A histidine sits on one of the helices of this binding site, among aromatic, aliphatic and polar neighbours. It belongs to our target, an HPt domain-containing protein from Spirochaetota, and we approach it with a helical minibinder of 86 residues. Every structure here is a computer model, and every verdict on binding is a prediction drawn from the modelled interface, not a measurement.

Target sequence: MDANDIFKGMEGIRKEYLINILEQGEKIKTLFLDGNIQNHLPEIRTFAHQISGSGSSYGFEFITEAGRSISSGVKNEEYQDTLKIIQNLLVKIKETVKTL

Starting binder: MSELAERLREVAKKKRGQLSEEDIREIKRKFIWQFSLEKMMKLVELLVAIAEGDDAAIDEAVKEIENADYDPFDIDALEKFIEALE

Modelled complex:
Amino acid sequence: MDANDIFKGMEGIRKEYLINILEQGEKIKTLFLDGNIQNHLPEIRTFAHQISGSGSSYGFEFITEAGRSISSGVKNEEYQDTLKIIQNLLVKIKETVKTL
Amino acid sequence: MSELAERLREVAKKKRGQLSEEDIREIKRKFIWQFSLEKMMKLVELLVAIAEGDDAAIDEAVKEIENADYDPFDIDALEKFIEALE
Repeated sequence: MDANDIFKGMEGIRKEYLINILEQGEKIKTLFLDGNIQNHLPEIRTFAHQISGSGSSYGFEFITEAGRSISSGVKNEEYQDTLKIIQNLLVKIKETVKTL
Repeated sequence: MSELAERLREVAKKKRGQLSEEDIREIKRKFIWQFSLEKMMKLVELLVAIAEGDDAAIDEAVKEIENADYDPFDIDALEKFIEALE
């Protein structure tokens, strides 16, 4: 068994990364729409930090930038702006998956 | 971090020969968004070493993981990775 086989090459792993971010981001969006953001701030901050830390390593600078913007928006209690950032991120992920 | 790496080594060696290719892919899918690409590759190399039952490869992979740079979120994710492996 070879680690390269598990990764399925660089394009395969980049696509898998995007699909996973999309799944997690849909959950985070639901937390905003639910109206109980205060009860979920740690989860949202963790999501934002982890995508900001991982995005560029997979070649997706826009994900890293979105993570930073989500972190800033939560910190500044700009929840409507932050929801818009999340929604735009998910749209761009879906578009990017089609190009891989 | 030395304590976490030693726990990882212990769990990995207890698990040797007990991971299928599908188990590795499931674990990778669960954690892929939580680590940089470089860290995720090191974790997958460990999982492969476990599946092949190669103690020397396990020791080398754990050393590579231990030597990477981790912030507190990475440490939390690595703890969850170890729990998933148990």

All mutations are in the binder. Each variant is made from, and compared with, the working design, meaning the best one so far.

## Variant 1: position 73

Q: Is F73Y a gain-of-affinity substitution?

A: Yes, predicted affinity improves. On binder helix 5, Phe73 rests against the target's Thr46 and His49, and Tyr73 does the same. A hydroxyl may suit this polar patch, though no new contact explains the gain. Tyr73 joins the working design.

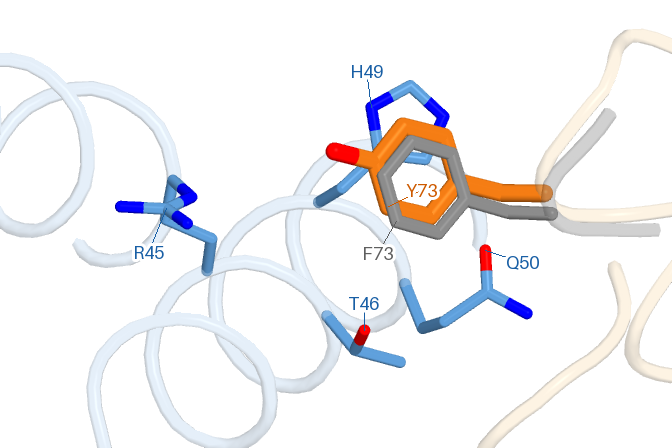
F73Y near target Arg45, Thr46, His49 and Gln50, with the old side chain gray, the new one orange and target residues blue. Throughout, dashed lines are the polar contacts of just the one model drawn; a bond that most other predictions lack is treated as absent in the text.

## Variant 2: positions 24, 73 and 74

Q: May I ask whether I24F, Y73R and D74I together are bad news for binding?

A: Yes, very bad news in the model. Position 24, on helix 2, loses the target's Met1 and Ile6. Arg73 loses Thr46 and His49, and position 74 no longer brushes Gln50. The binder shifts, probably because two separate packing patches are disturbed at once. We discard the set.

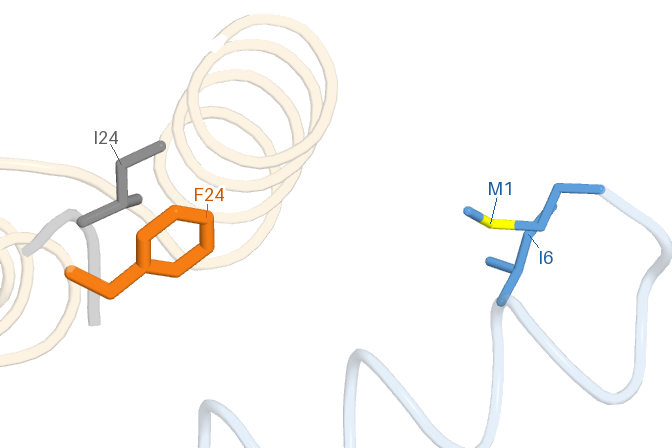
I24F beside target Met1 and Ile6.

## Variant 3: positions 28, 33 and 70

Q: Evaluate K28A with W33S and Y70F: better binder, worse binder, or equivalent?

A: A better binder, as predicted. Ala28 keeps the target's Phe7 but gives up Ile6 and a salt bridge to Glu16, which the binder's Arg29 takes over. In the loop after helix 2, Ser33 trades tryptophan's broad packing for hydrogen bonds to target Asn20 and Gln24, still touching Ile21. Position 70 has no steady contact either way. We cannot divide the credit, and all three go forward.

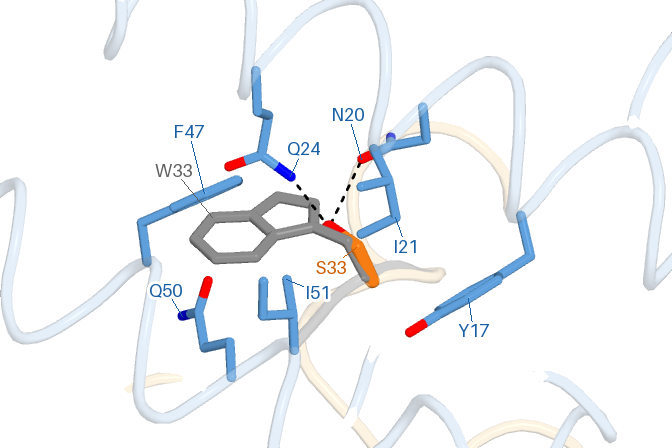
W33S among target Tyr17, Asn20, Ile21, Gln24, Phe47, Gln50 and Ile51.

## Variant 4: position 15

Q: Does K15R gain affinity?

A: No, computed affinity is about the same. Neither side chain makes steady contact with the target from helix 1, and the charge is conserved. Lys15 stays.

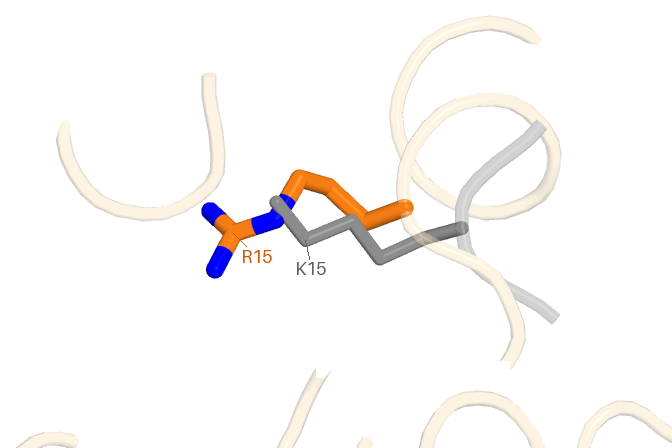
K15R, with no target residue near enough to draw.

## Variant 5: positions 33, 57 and 68

Q: If you don't mind my asking, are S33Y, A57G and A68F bad news for binding?

A: No, the prediction is good news. Tyr33 gives up serine's side-chain hydrogen bonds but fills the pocket lined by target Tyr17, Asn20, Ile21, Gln24, Phe47 and Gln50, with a backbone hydrogen bond to Ser54. A ring with a polar tip plausibly suits this mixed lining. Binder positions 57 and 68 make no steady contact, yet could affect the fold, so tyrosine cannot claim sole credit. This becomes the working design.

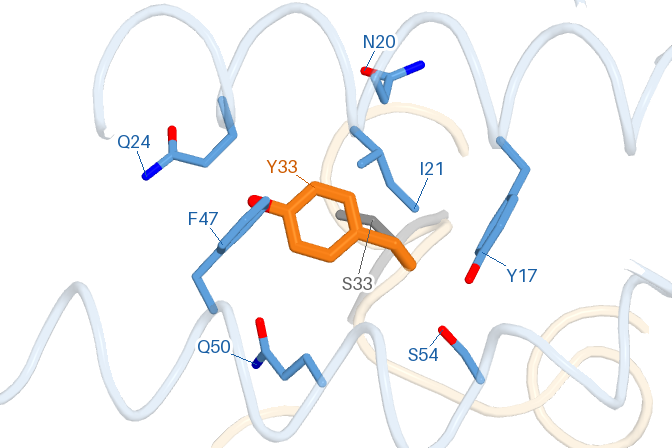
S33Y among target Tyr17, Asn20, Ile21, Gln24, Phe47, Gln50 and Ser54.

## Variant 6: position 29

Q: How does R29H rate: better, worse, or equivalent?

A: Worse, by prediction. From helix 2, Arg29 lies against the target's Glu16 and forms a salt bridge with it. His29 makes hydrogen bonds to Glu16 and Asn20 instead, but this shorter, mostly neutral side chain apparently cannot replace the charge pair. We keep Arg29.

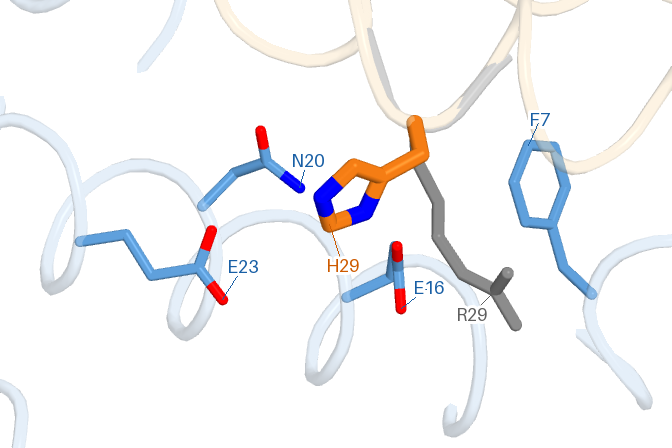
R29H near target Phe7, Glu16, Asn20 and Glu23.

## Variant 7: position 21

Q: Is E21R a gain-of-affinity mutation?

A: No, modelled affinity is essentially unchanged. Glu21, on helix 2, leans on the target's Met1 and Ile6. Arg21 holds only Met1, while the binder's Arg25 picks up Ile6. Charge seems to matter little here, and Glu21 remains.

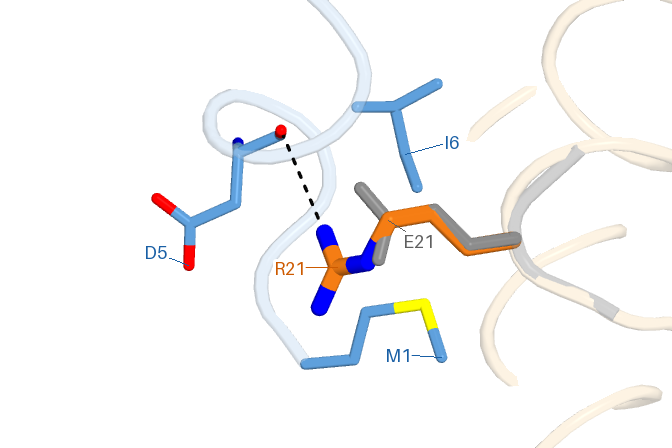
E21R near target Met1, Asp5 and Ile6.

## Variant 8: positions 24, 33 and 52

Q: Might I ask whether I24L, Y33F and E52S spell bad news?

A: Yes, binding is predicted to weaken. Leu24 keeps the target's Ile6 but loses Met1, and Ser52, on helix 3, drops glutamate's hydrogen bond to the Met1 backbone. Phe33 preserves tyrosine's contacts. A looser hold on the target's N-terminus is a plausible cause, though the missing hydroxyl may also count. None is kept.

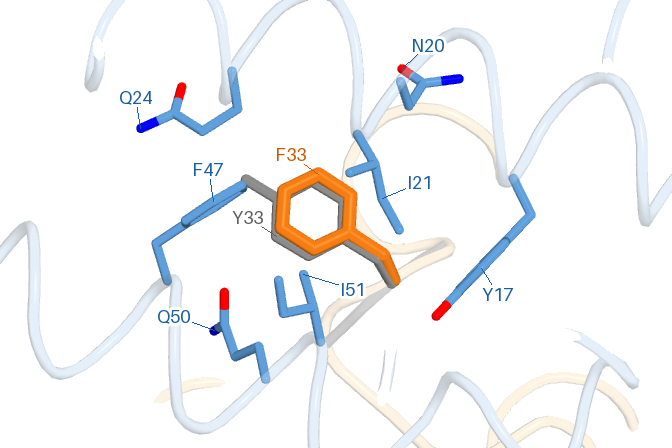
Y33F among target Tyr17, Asn20, Ile21, Gln24, Phe47, Gln50 and Ile51.

## Variant 9: positions 24, 32 and 33

Q: Evaluate I24F, I32M and Y33L together: better, worse, or equivalent?

A: A far worse binder in the model. Phe24 again loses the target's Met1 and Ile6. In the loop, Met32 gains Ile13 but leaves Tyr17 and Asn20. Leu33 reaches only Tyr17, Ile21 and Gln50, without the backbone bond to Ser54. Thinner packing at several places probably adds up, and the working design stands.

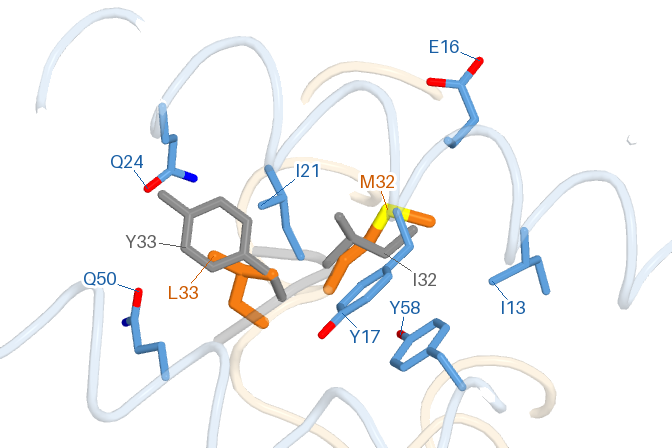
Y33L and I32M near target Ile13, Glu16, Tyr17, Ile21, Gln24, Gln50 and Tyr58.

## Variant 10: positions 34, 35 and 37

Q: Do Q34M, F35Y and L37F bring a gain of affinity?

A: No, predicted affinity falls sharply. Loop position 34 still meets the target's Gln50, and 35 still grazes Ser54 and Tyr58. On helix 3, Phe37 keeps leucine's partners: Met10, Ile13, Ser57 and Tyr58. The contacts do not explain the loss, although a ring may fit leucine's hollow poorly. We leave all three behind.

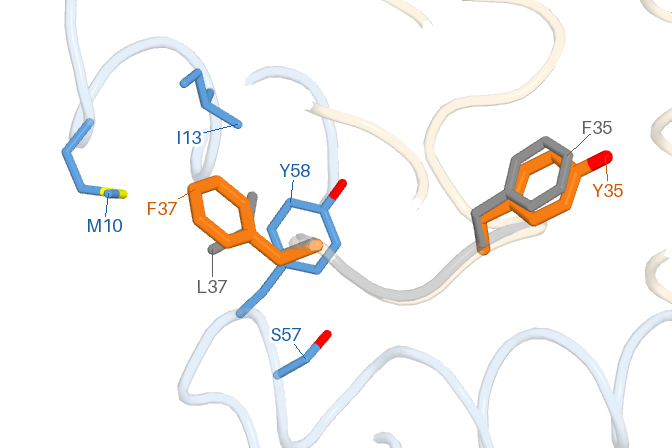
L37F and F35Y near target Met10, Ile13, Ser57 and Tyr58.

## Variant 11: positions 21, 25 and 32

Q: May I ask if E21Y, R25E and I32Y are bad news for the binder?

A: Yes, the computed loss is large. Tyr21 keeps the target's Met1 and Ile6, and Tyr32 adds Phe7 to isoleucine's contacts. Glu25, on helix 2, loses arginine's hydrogen bond to the Ile6 backbone. An acid near the target's Asp5 and Glu16 may be unwelcome, or the larger ring at 32 may crowd the loop. The set is dropped.

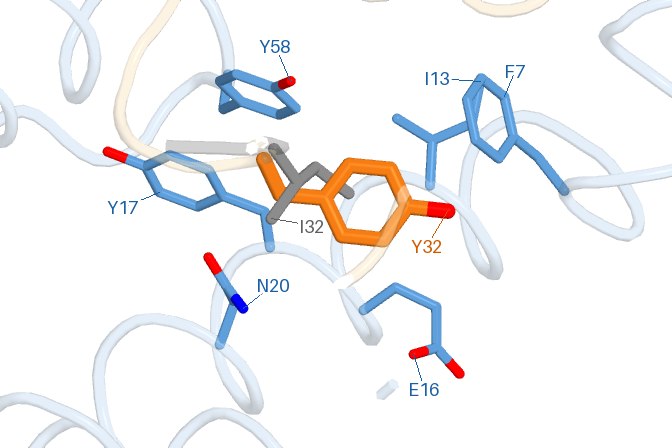
I32Y near target Phe7, Ile13, Glu16, Tyr17, Asn20 and Tyr58.

## Variant 12: positions 34, 52 and 71

Q: Judge Q34S with E52M and D71N: better, worse, or equivalent?

A: Equivalent, as modelled. Ser34 replaces packing against the target's Gln50 with a hydrogen bond. Met52 loses the bond to the Met1 backbone, and Asn71, in a loop, loses the one to His49. Either those bonds are worth little or the changes offset each other. Nothing carries forward.

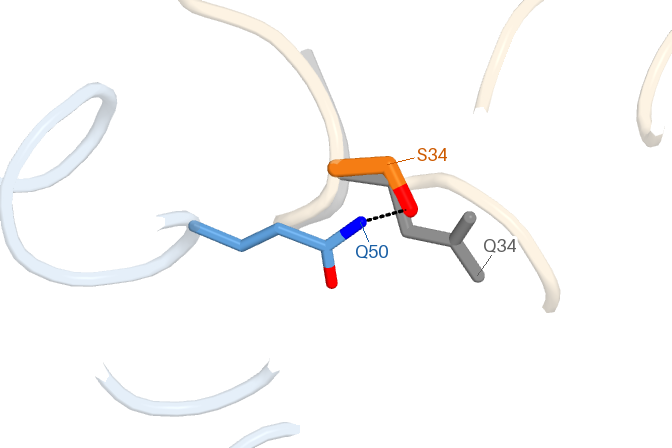
Q34S beside target Gln50.

## Variant 13: position 25

Q: Is R25W a gain-of-affinity substitution?

A: No, expected affinity hardly moves. Trp25 exchanges the hydrogen bond to the target's Ile6 backbone for packing against Ile6 and Phe7. Hydrophobic contact seems a fair substitute, so that bond is not essential. Arg25 stays.

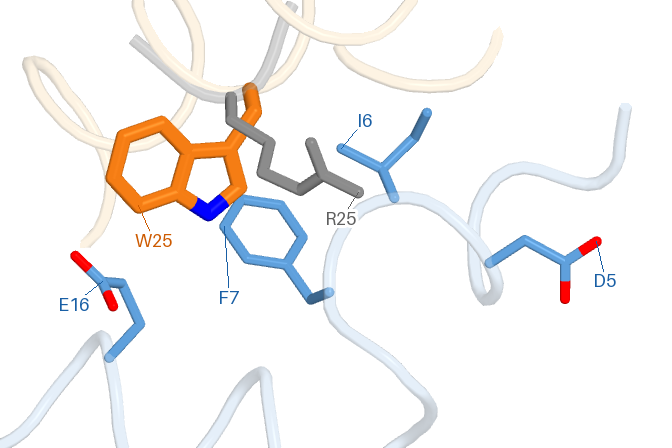
R25W near target Asp5, Ile6, Phe7 and Glu16.

## Variant 14: position 45

Q: Would you mind telling me whether E45D is bad news?

A: No, it is predicted to be neither good nor bad. From helix 3, Glu45 only skims the target's Ala3, and Asp45 skims Asp2 and Ala3. Shortening an acid at the rim appears to matter little, and we retain Glu45.

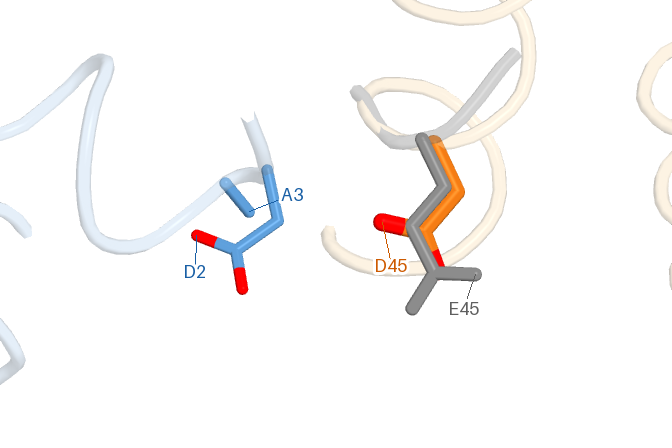
E45D beside target Asp2 and Ala3.

## Variant 15: position 36

Q: Evaluate S36I: better binder, worse binder, or equivalent?

A: A worse binder, by prediction. Ser36, just before helix 3, lies lightly against the target's Gly53, Ser54, Ser57 and Tyr58. Ile36 presses on Ser57 alone. A branched, nonpolar side chain probably suits this close, serine-rich surface poorly, and serine may also help cap the binder's helix. Ser36 remains.

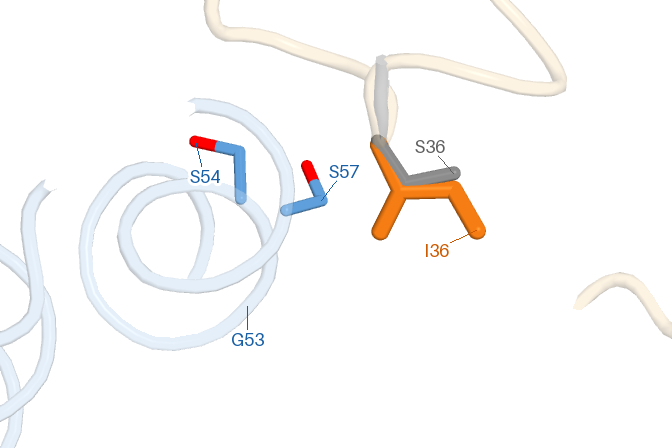
S36I near target Gly53, Ser54 and Ser57.

## Variant 16: positions 33, 41 and 68

Q: Do Y33W, M41K and F68I raise affinity?

A: No, computed affinity drops steeply. Trp33 keeps most of the pocket but loses the target's Tyr17. On helix 3, Lys41 leaves methionine's partners, Ala3 and Ile13, for Phe7. Position 68 still has no steady contact. Tryptophan served in the earliest designs, so a charge on this hydrophobic face is the likelier suspect, though untested alone. We keep none.

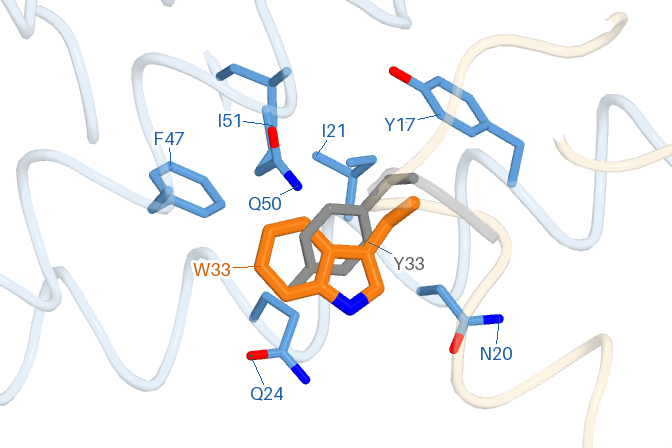
Y33W among target Tyr17, Asn20, Ile21, Gln24, Phe47, Gln50 and Ile51.

## Variant 17: positions 24, 28 and 37

Q: I would like to ask whether I24Q, A28F and L37I are bad news.

A: Yes, the model makes them very bad news. Polar Gln24 loses the target's Met1 and only grazes Ile6 and Phe7. Phe28 reaches past Phe7 to Ile13 and Glu16, and Ile37 adds Arg14 to leucine's contacts. The binder shifts, suggesting that the reshaped side chains push it off its seat. The working design is unchanged.

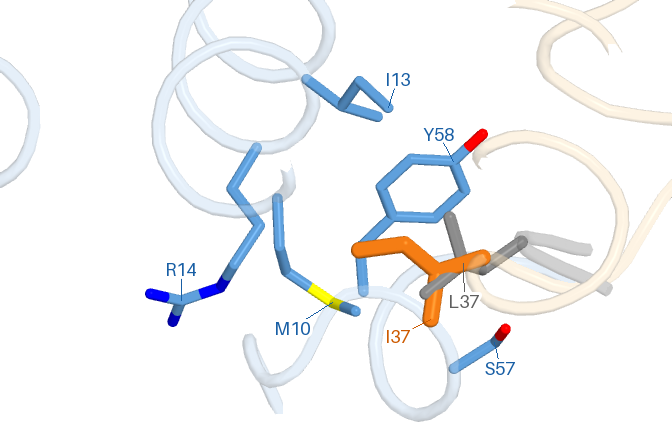
L37I near target Met10, Ile13, Arg14, Ser57 and Tyr58.

## Variant 18: positions 33, 35 and 52

Q: Weigh up Y33M, F35L and E52K: better, worse, or equivalent?

A: Far worse, as predicted. Met33 touches the same target pocket as tyrosine, Leu35 still grazes Ser54 and Tyr58, and Lys52 still bonds to the Met1 backbone. These contacts leave the loss unexplained, though removing two rings might loosen the binder's loop. The set is not adopted.

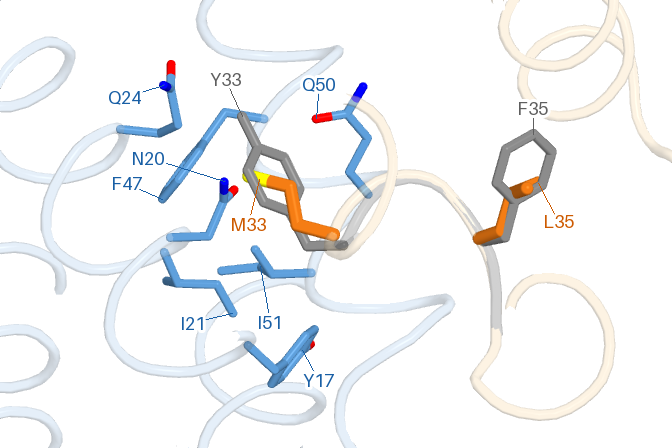
Y33M and F35L, with target Tyr17, Asn20, Ile21, Gln24, Phe47, Gln50 and Ile51.

## What the target wants

The best design overall is variant 5, which differs from the start by K28A, W33Y, A57G, A68F, Y70F and F73Y. It is predicted to bind far better, through a confidently modelled interface.

Final binder: MSELAERLREVAKKKRGQLSEEDIREIARKFIYQFSLEKMMKLVELLVAIAEGDDAGIDEAVKEIENFDFDPYDIDALEKFIEALE

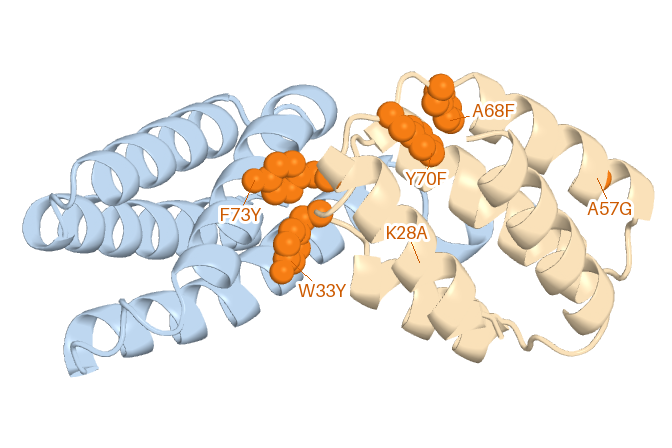
The final complex, with the target pale blue, the binder pale orange and side chains changed from the start as orange spheres.

The predictions favor a loop that places Ile32 against the target's Tyr17 and Asn20, and Tyr33 in the pocket around Ile21, Phe47 and Gln50, anchored by backbone hydrogen bonds to Tyr58 and Ser54. They favor aliphatic side chains on the neighbouring hydrophobic face: binder Leu37 against Met10, Ile13 and Tyr58, and binder Ile24, Met41, Val44 and Val48 along the target's first helix, with a small Ala28 beside Phe7. Most of these preferences rest on grouped mutations or on modelled contacts alone.

Single mutations speak more directly. They favor tyrosine at binder position 73 against the target's Thr46 and His49, a positive arginine at 29 facing Glu16, and a small serine at 36 beside Ser57. Binder positions 15, 21, 25 and 45 tolerate the single changes tried.

The predictions disfavor bulk at 36 and loss of the charge at 29. Every combination that replaces Ile24, Ile32, Tyr33, Phe35, Leu37 or Met41 also fares worse in the model, even when it preserves the contacts or adds new ones.